# Designing a small binder for the delta subunit of a 2-oxoglutarate oxidoreductase

An exposed β-strand poses an awkward chemical problem. Its backbone is polar and already content in water, so a partner must replace those hydrogen bonds in good geometry while also suiting the side chains alongside. Our target, a putative delta subunit of a bacterial 2-oxoglutarate oxidoreductase, offers such a strand near its C-terminus.

The target sequence: MALRGAIVVDNEKCKGCGVCLANCPTNTIALAKEVNSKGYNFAFMASPESCTGCTNCATVCPDSCITVYRVKI

The starting binder, 92 residues long: PEEITYEAKNSKEKFTFTIGKDRTFEVEADFSKKGRPVIIIRSDGSDDATLTVKPDGNTHTITITDKNGTYTFTIIPDKDDPDSFKITFRRN

Structure prediction before any mutation:
Amino acid sequence: MALRGAIVVDNEKCKGCGVCLANCPTNTIALAKEVNSKGYNFAFMASPESCTGCTNCATVCPDSCITVYRVKI
Amino acid sequence: PEEITYEAKNSKEKFTFTIGKDRTFEVEADFSKKGRPVIIIRSDGSDDATLTVKPDGNTHTITITDKNGTYTFTIIPDKDDPDSFKITFRRN
């Protein structure tokens, strides 16, 4: 049985706090070198194939900028 | 290509897509966190599926590809009703 996941980050709401990547058990998330229009290094999926859709990142995000998709195969 | 559209609310609604004779997708949306939903798609298909998500503004396009085909879900939030969104399904 395989779980596949993906996240979508609202780059413009993200303030680059890093809490999501600290709570990602599969190390999917990193902070971008680029900044959004407000000067924040936003989170993104650096290793998208590792995401299982566990939702930890969305749960901890203080800006509520992460949407999680999960497919149970 | 077959295209089916459903409207869903932010209240853990479930609905099932049946495509052809052998593919079923169950979609569950959970808005328990403020702002963005957790959307769960369950498939009765192959273990070797790939998942891709592409945002375009507030619209998210989810593509599931396995050995049987490519299935595209488009998630469109309702601008006037934050508890509602549309899910458009298309098989390529």

All structures and outcomes here come from a computational model, so they are plausible predictions that no experiment has checked.

At the start, the binder's fourth strand pairs with the backbone of target Val68, Arg70 and Lys72. Its fifth, sixth and seventh strands supply side chains that meet target Val8, Tyr69 and Val71. Each round makes one or more substitutions in the best design so far and is judged against that design.

## The binder's sheet and the edge of the site

Problem: In round 1, is predicted binding diminished by His60Glu, in the binder's sixth strand?

Solution: Yes, it is diminished, and the histidine stays. His60 rests against target Val8, Thr67 and Tyr69 and hydrogen bonds to the tyrosine. With glutamate, the model cannot place the binder with any confidence. A ring that offers both a flat face and a polar partner probably suits this partly greasy spot better than a charged carboxylate.

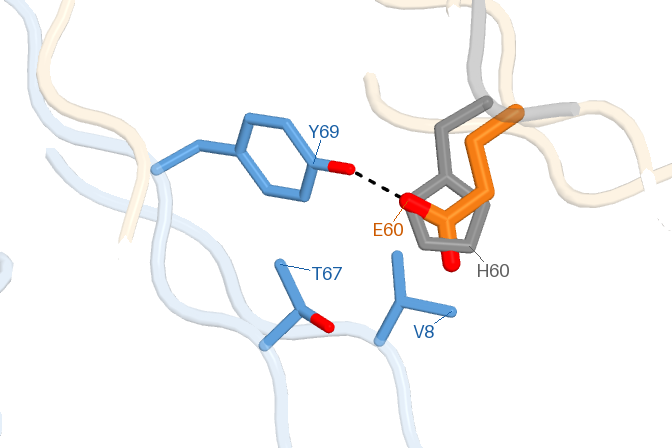
His60Glu beside target Val8, Thr67 and Tyr69, with the old side chain gray, the new one orange and target residues blue. Throughout, dashed lines are the polar contacts of just the one model drawn; some don't hold up in repeat predictions, and the text doesn't count them.

Problem: Would we regret ordering round 2's Pro37His, at the start of the fourth strand?

Solution: No, it is predicted to improve binding, and we carry it forward. Proline only grazes target Thr67 and Val68, whereas histidine settles against Thr55 and Val68. The binder also moves: Arg36 and Val38 take over backbone pairing with target Val68 from Ile39, Val38 trades target Thr55 for Tyr69, and Arg36 leaves the like-charged target Lys13. Proline restricts the backbone, so removing it may be what permits this new alignment.

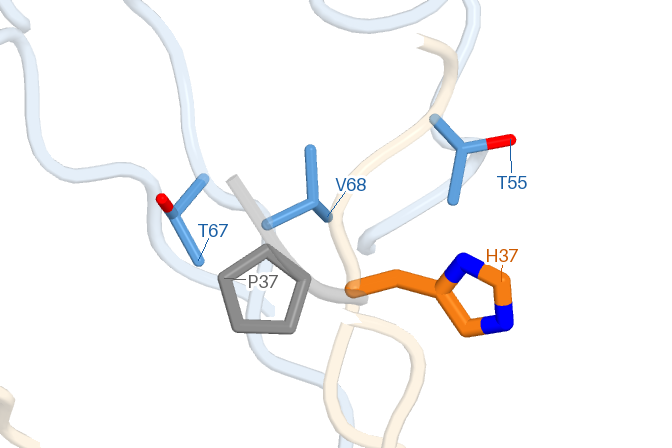
Pro37His with target Thr55, Thr67 and Val68.

Problem: In round 3, does Leu51Val, in the fifth strand, give a better binder than the best design so far?

Solution: No, the prediction is a far poorer binder, so leucine remains. Leu51 lies across target Arg4, Gly5, Ala6 and Arg70, touching both ends of the target chain. The valine variant has no reliable docked position. Valine is also hydrophobic, but it is shorter and branches next to the backbone, which suggests that reach and shape matter here.

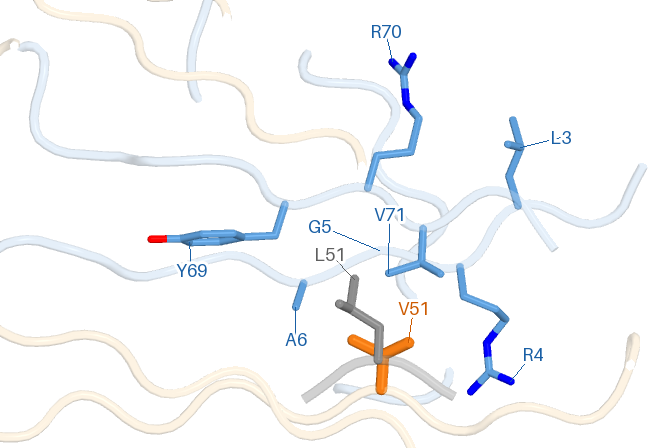
Leu51Val with target Leu3 to Ala6 and Tyr69 to Val71.

## The pairing strand and the loop before it

Problem: Is the binder expected to be worse after round 4's loop substitution, Gly35Pro?

Solution: No, it should bind about the same, and we keep glycine. Gly35 just brushes target Ala58 and Thr59, in a helix, while proline sits against Thr55 and Ala58. The loop apparently tolerates a rigid ring, but the added contact brings no clear benefit.

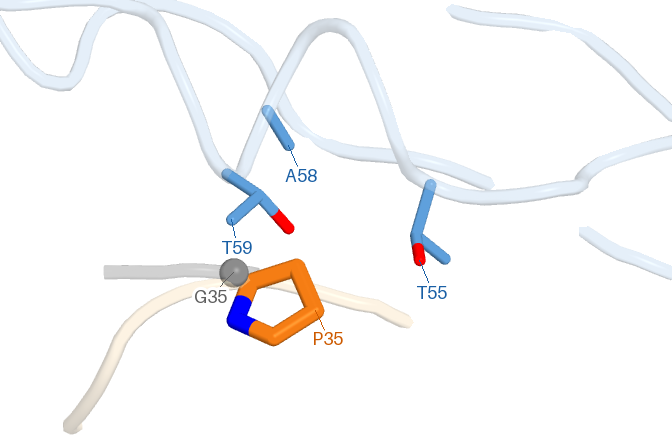
Gly35Pro with target Thr55, Ala58 and Thr59.

Problem: How would binding shift with round 5's Arg36Gln, in the same loop?

Solution: It is predicted to weaken, so arginine stays. Arg36 lies along target Thr67 and pairs its backbone with Val68. Glutamine turns to Ala58 and Thr59 instead, hydrogen bonding to their backbone. The binder slides, with His37 taking over the Val68 pairing and Val38 losing both Val68 and Tyr69. We can infer that the new bonds do not repay the loss of the previous alignment.

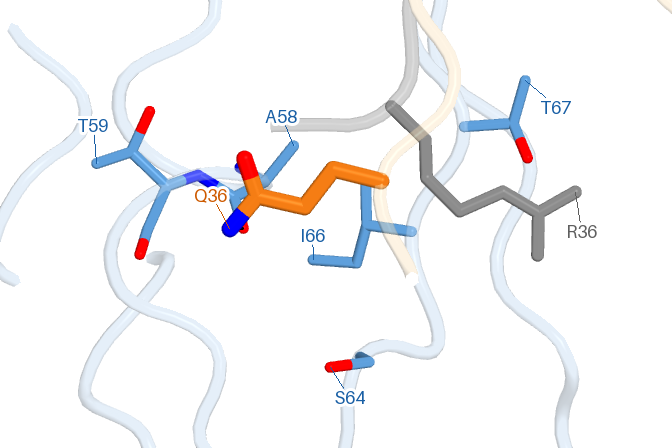
Arg36Gln with target Ala58, Thr59, Ser64, Ile66 and Thr67.

Problem: Is round 6's Ile41Thr, in the fourth strand, predicted to bind more strongly?

Solution: Yes, it appears stronger and becomes the best design so far. Both side chains touch target Lys72, and both are β-branched, which suits a strand. Farther away, binder Phe31 gains contact with target Thr67, and Gly35 forms a backbone hydrogen bond with Ala58. A small polar group may be more comfortable beside lysine, although the local contacts do not explain the gain.

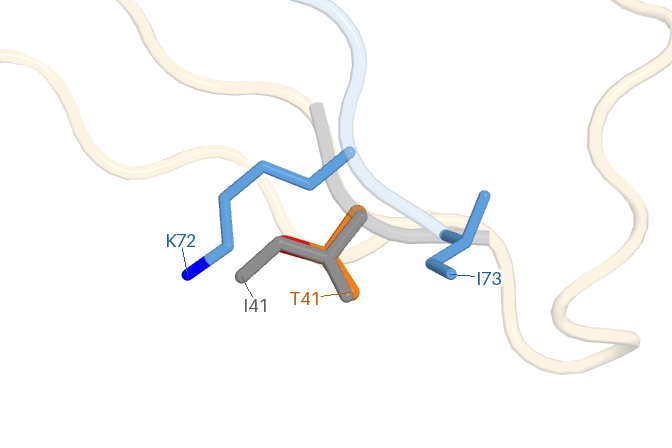
Ile41Thr with target Lys72 and Ile73.

Problem: Round 7 combines Val38Met and Arg42Pro, both in the fourth strand. Is predicted binding diminished?

Solution: No, it is enhanced, and both are carried forward. Like valine, Met38 pairs its backbone with target Val68 and Arg70 and touches Tyr69. Pro42 keeps arginine's contact with target Val71 but loses the backbone bond to Lys72, and binder Thr41 also lets go of Lys72. Flexible methionine may fit the tyrosine better, or removing a positive charge near target Lys72 may help. Neither substitution is tested alone, so neither can claim the credit.

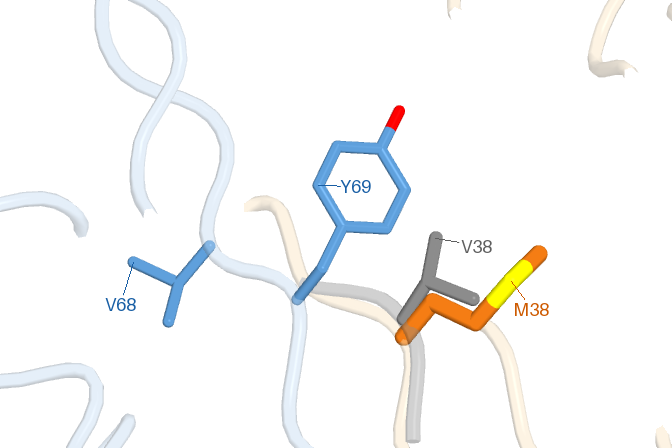
Val38Met with target Val68 and Tyr69.

## Around target Tyr69 and the ends of the target chain

Problem: Would we regret ordering round 8's Val53Gln, in the fifth strand?

Solution: Probably, since modelled binding gets worse, and we retain valine. Val53 nestles among target Ala6, Val8 and Tyr69. Glutamine keeps the first two but exchanges Tyr69 for Met45. Binder Ile39, Leu51 and His60 pick up contacts, yet these do not compensate. The likely cost is a polar amide in a hydrophobic cluster, together with the lost tyrosine contact.

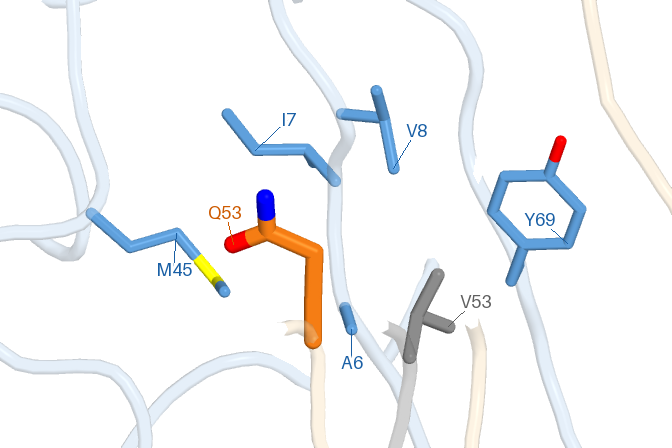
Val53Gln with target Ala6, Ile7, Val8, Met45 and Tyr69.

Problem: In round 9, does Ile62Val, in the sixth strand, make a better binder?

Solution: No, the two are predicted to be on par, and isoleucine stays. Either side chain reaches target Tyr69, so the extra carbon of isoleucine seems dispensable.

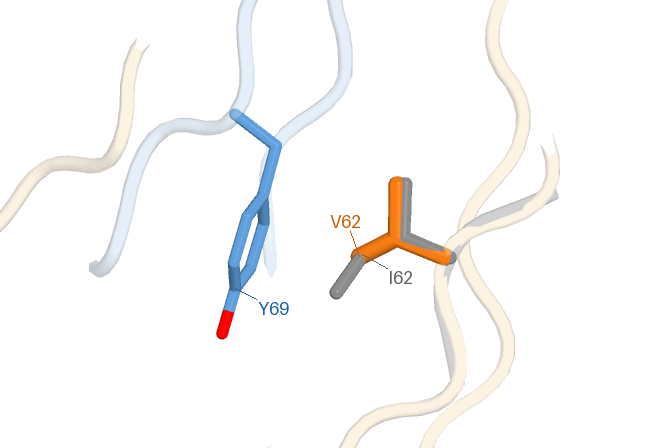
Ile62Val with target Tyr69.

Problem: Is the binder expected to be worse after round 10, which joins the loop substitution Asp47Ala to Ile62Val?

Solution: No, computed binding is about the same, and neither is adopted. Asp47 makes only glancing contact with target Arg4 and Ile73, while Ala47 hydrogen bonds to Arg4 through its backbone. Val62 again meets Tyr69. Since Ile62Val alone changes little, the aspartate's charge probably contributes little, despite the nearby arginine.

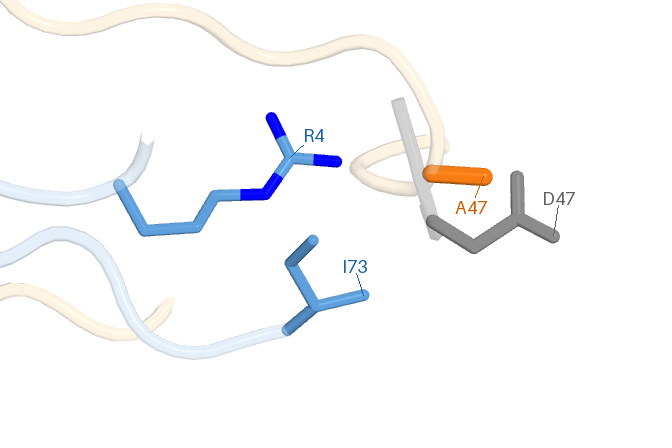
Asp47Ala with target Arg4 and Ile73.

Problem: How would binding shift with round 11's Ser43Lys, in the loop after the fourth strand?

Solution: It is predicted to strengthen, and lysine is carried forward. In this alignment neither serine nor lysine makes lasting contact with the target, so the contacts offer no explanation. An effect on the binder's own loop is possible, but that is conjecture.

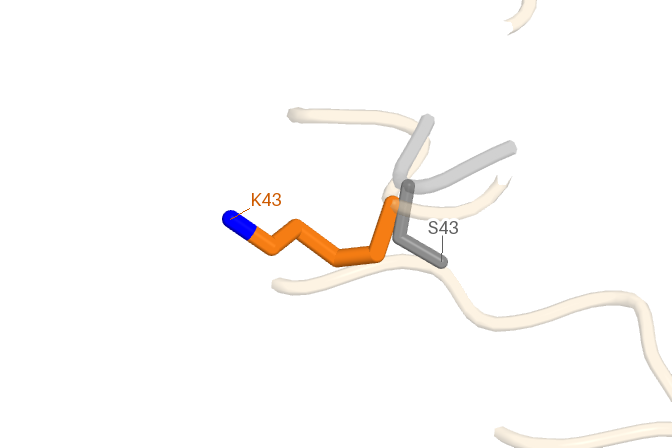
Ser43Lys, with no target residue near enough to be drawn.

## The middle of the interface and its flanking loops

Problem: Round 12 makes Lys34Val in a loop and Leu51Lys in the fifth strand. Is this variant predicted to bind more strongly?

Solution: No, it appears to bind far more weakly, and both are dropped. Val34 touches target Thr59 just as lysine does. Leu51 now lies against target Tyr69, Arg70 and Val71 and pairs its backbone with Leu3. Lys51 gives up that pairing, along with Tyr69 and Arg70, and lies against Leu3, Arg4, Gly5 and Val71, hydrogen bonding to the Gly5 backbone.

Binder Ile75 gains Tyr69, but Ala49 loses target Arg4, and Val53 and Pro55 lose Val8. A charge in this hydrophobic spot is the likelier culprit, given round 3's sensitivity at the same position, though the paired substitutions leave this unproven.

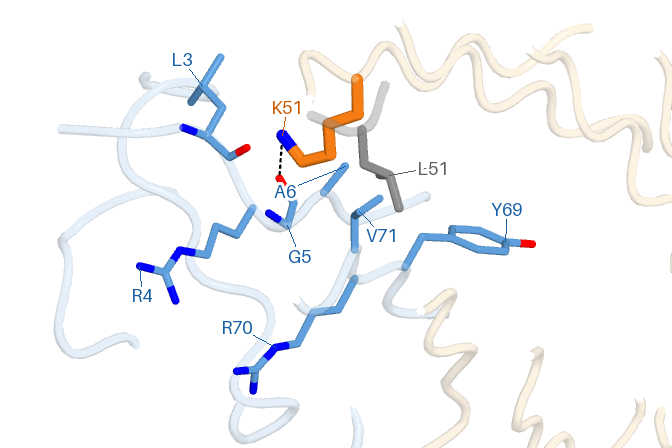
Leu51Lys with target Leu3 to Ala6 and Tyr69 to Val71.

Problem: In round 13, is predicted binding diminished by Met38Gln, in the fourth strand?

Solution: Yes, it is greatly diminished, so methionine stays. Glutamine preserves the backbone bonds to target Val68 and Arg70 and the contact with Tyr69, while binder Lys34 loses target Thr59. That seems too little to explain so large a drop. Valine and methionine are both nonpolar, so the probable penalty is stripping water from an amide beside the tyrosine ring.

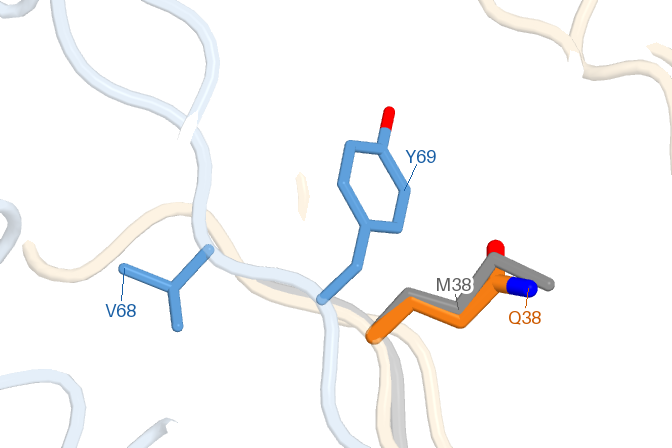
Met38Gln with target Val68 and Tyr69.

Problem: Would we regret ordering round 14's His37Glu with Ile40Val, both in the fourth strand?

Solution: Probably, because predicted binding worsens, and neither is kept. Glutamate hydrogen bonds to target Thr55 but loses the histidine's snug fit against Thr55 and Val68. Val40 maintains isoleucine's backbone bonds to Arg70 and Lys72. Binder Ile39 gains target Arg70, while Lys33 and Gly35 lose their hydrogen bonds to Ser64 and Ala58. The disruption centers near position 37, but we cannot separate the two effects.

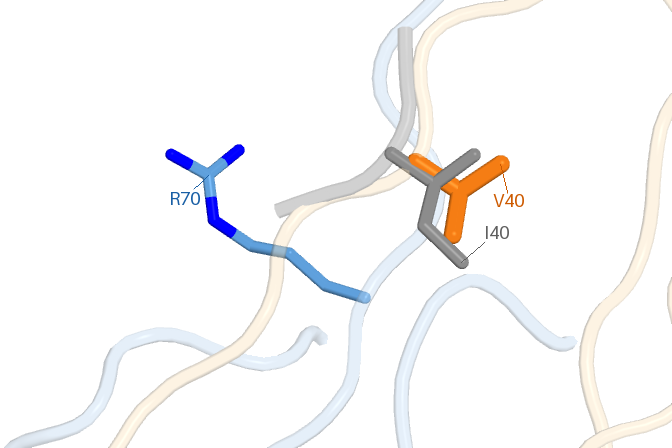
Ile40Val with target Arg70.

Problem: In round 15, does Ala49Gly, in the loop before the fifth strand, make a better binder?

Solution: No, the model predicts a poorer one, and alanine remains. Either residue hydrogen bonds through its backbone to target Arg4, but with glycine, binder Leu51 loses its pairing with target Leu3. Glycine's extra freedom may loosen the stretch that holds the target's N-terminus.

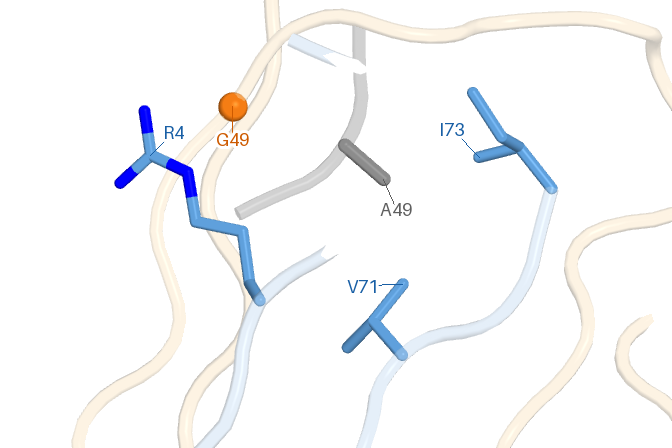
Ala49Gly with target Arg4, Val71 and Ile73.

Problem: Is the binder expected to be worse after round 16's loop substitution, Lys34Arg?

Solution: No, it should bind about the same, and lysine stays. Both long, positive side chains rest against target Thr59, and arginine adds a hydrogen bond to its backbone. Such a bond may simply replace one with water, for little net gain.

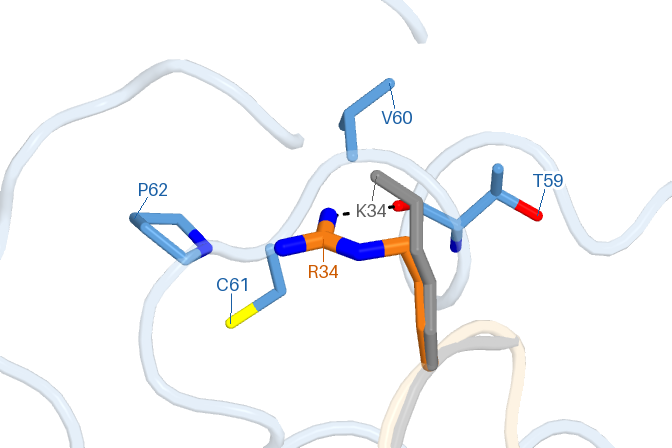
Lys34Arg with target Thr59, Val60, Cys61 and Pro62.

## The whole interface

The best design overall comes from round 11 and carries Pro37His, Val38Met, Ile41Thr, Arg42Pro and Ser43Lys. It is predicted to bind far better than the starting design, and its interface is modelled with confidence.

Its sequence: PEEITYEAKNSKEKFTFTIGKDRTFEVEADFSKKGRHMIITPKDGSDDATLTVKPDGNTHTITITDKNGTYTFTIIPDKDDPDSFKITFRRN

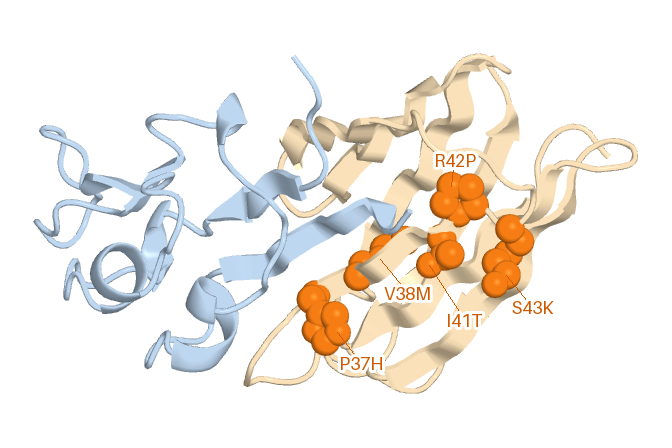
The final complex, with the target pale blue, the binder pale orange and side chains that differ from the start as orange spheres.

What, then, does this target want? The predictions favor a binder whose Arg36, Met38 and Ile40 pair their backbones with target Val68, Arg70 and Lys72. At one end, histidine at 37 covers target Thr55 and Val68 while the preceding loop holds Ala58, Thr59 and Ser64. At the other, alanine at 49 is preferred to glycine beside the target's N-terminus.

Around target Tyr69, the predictions favor nonpolar side chains: methionine at 38, a full-length leucine at 51, valine at 53, and isoleucine or valine at 62. Histidine at 60 adds a ring and a hydrogen bond. Thr41, Pro42 and Lys43 belong to the favored design too, though the reasons are less clear.

The predictions argue against amides or charges in the cluster around the tyrosine, a shorter side chain at 51, and glutamine at 36, which shifts the strand pairing. They give little reason to chase extra hydrogen bonds at the rim, and favor preserving the backbone alignment and the hydrophobic fit beside it.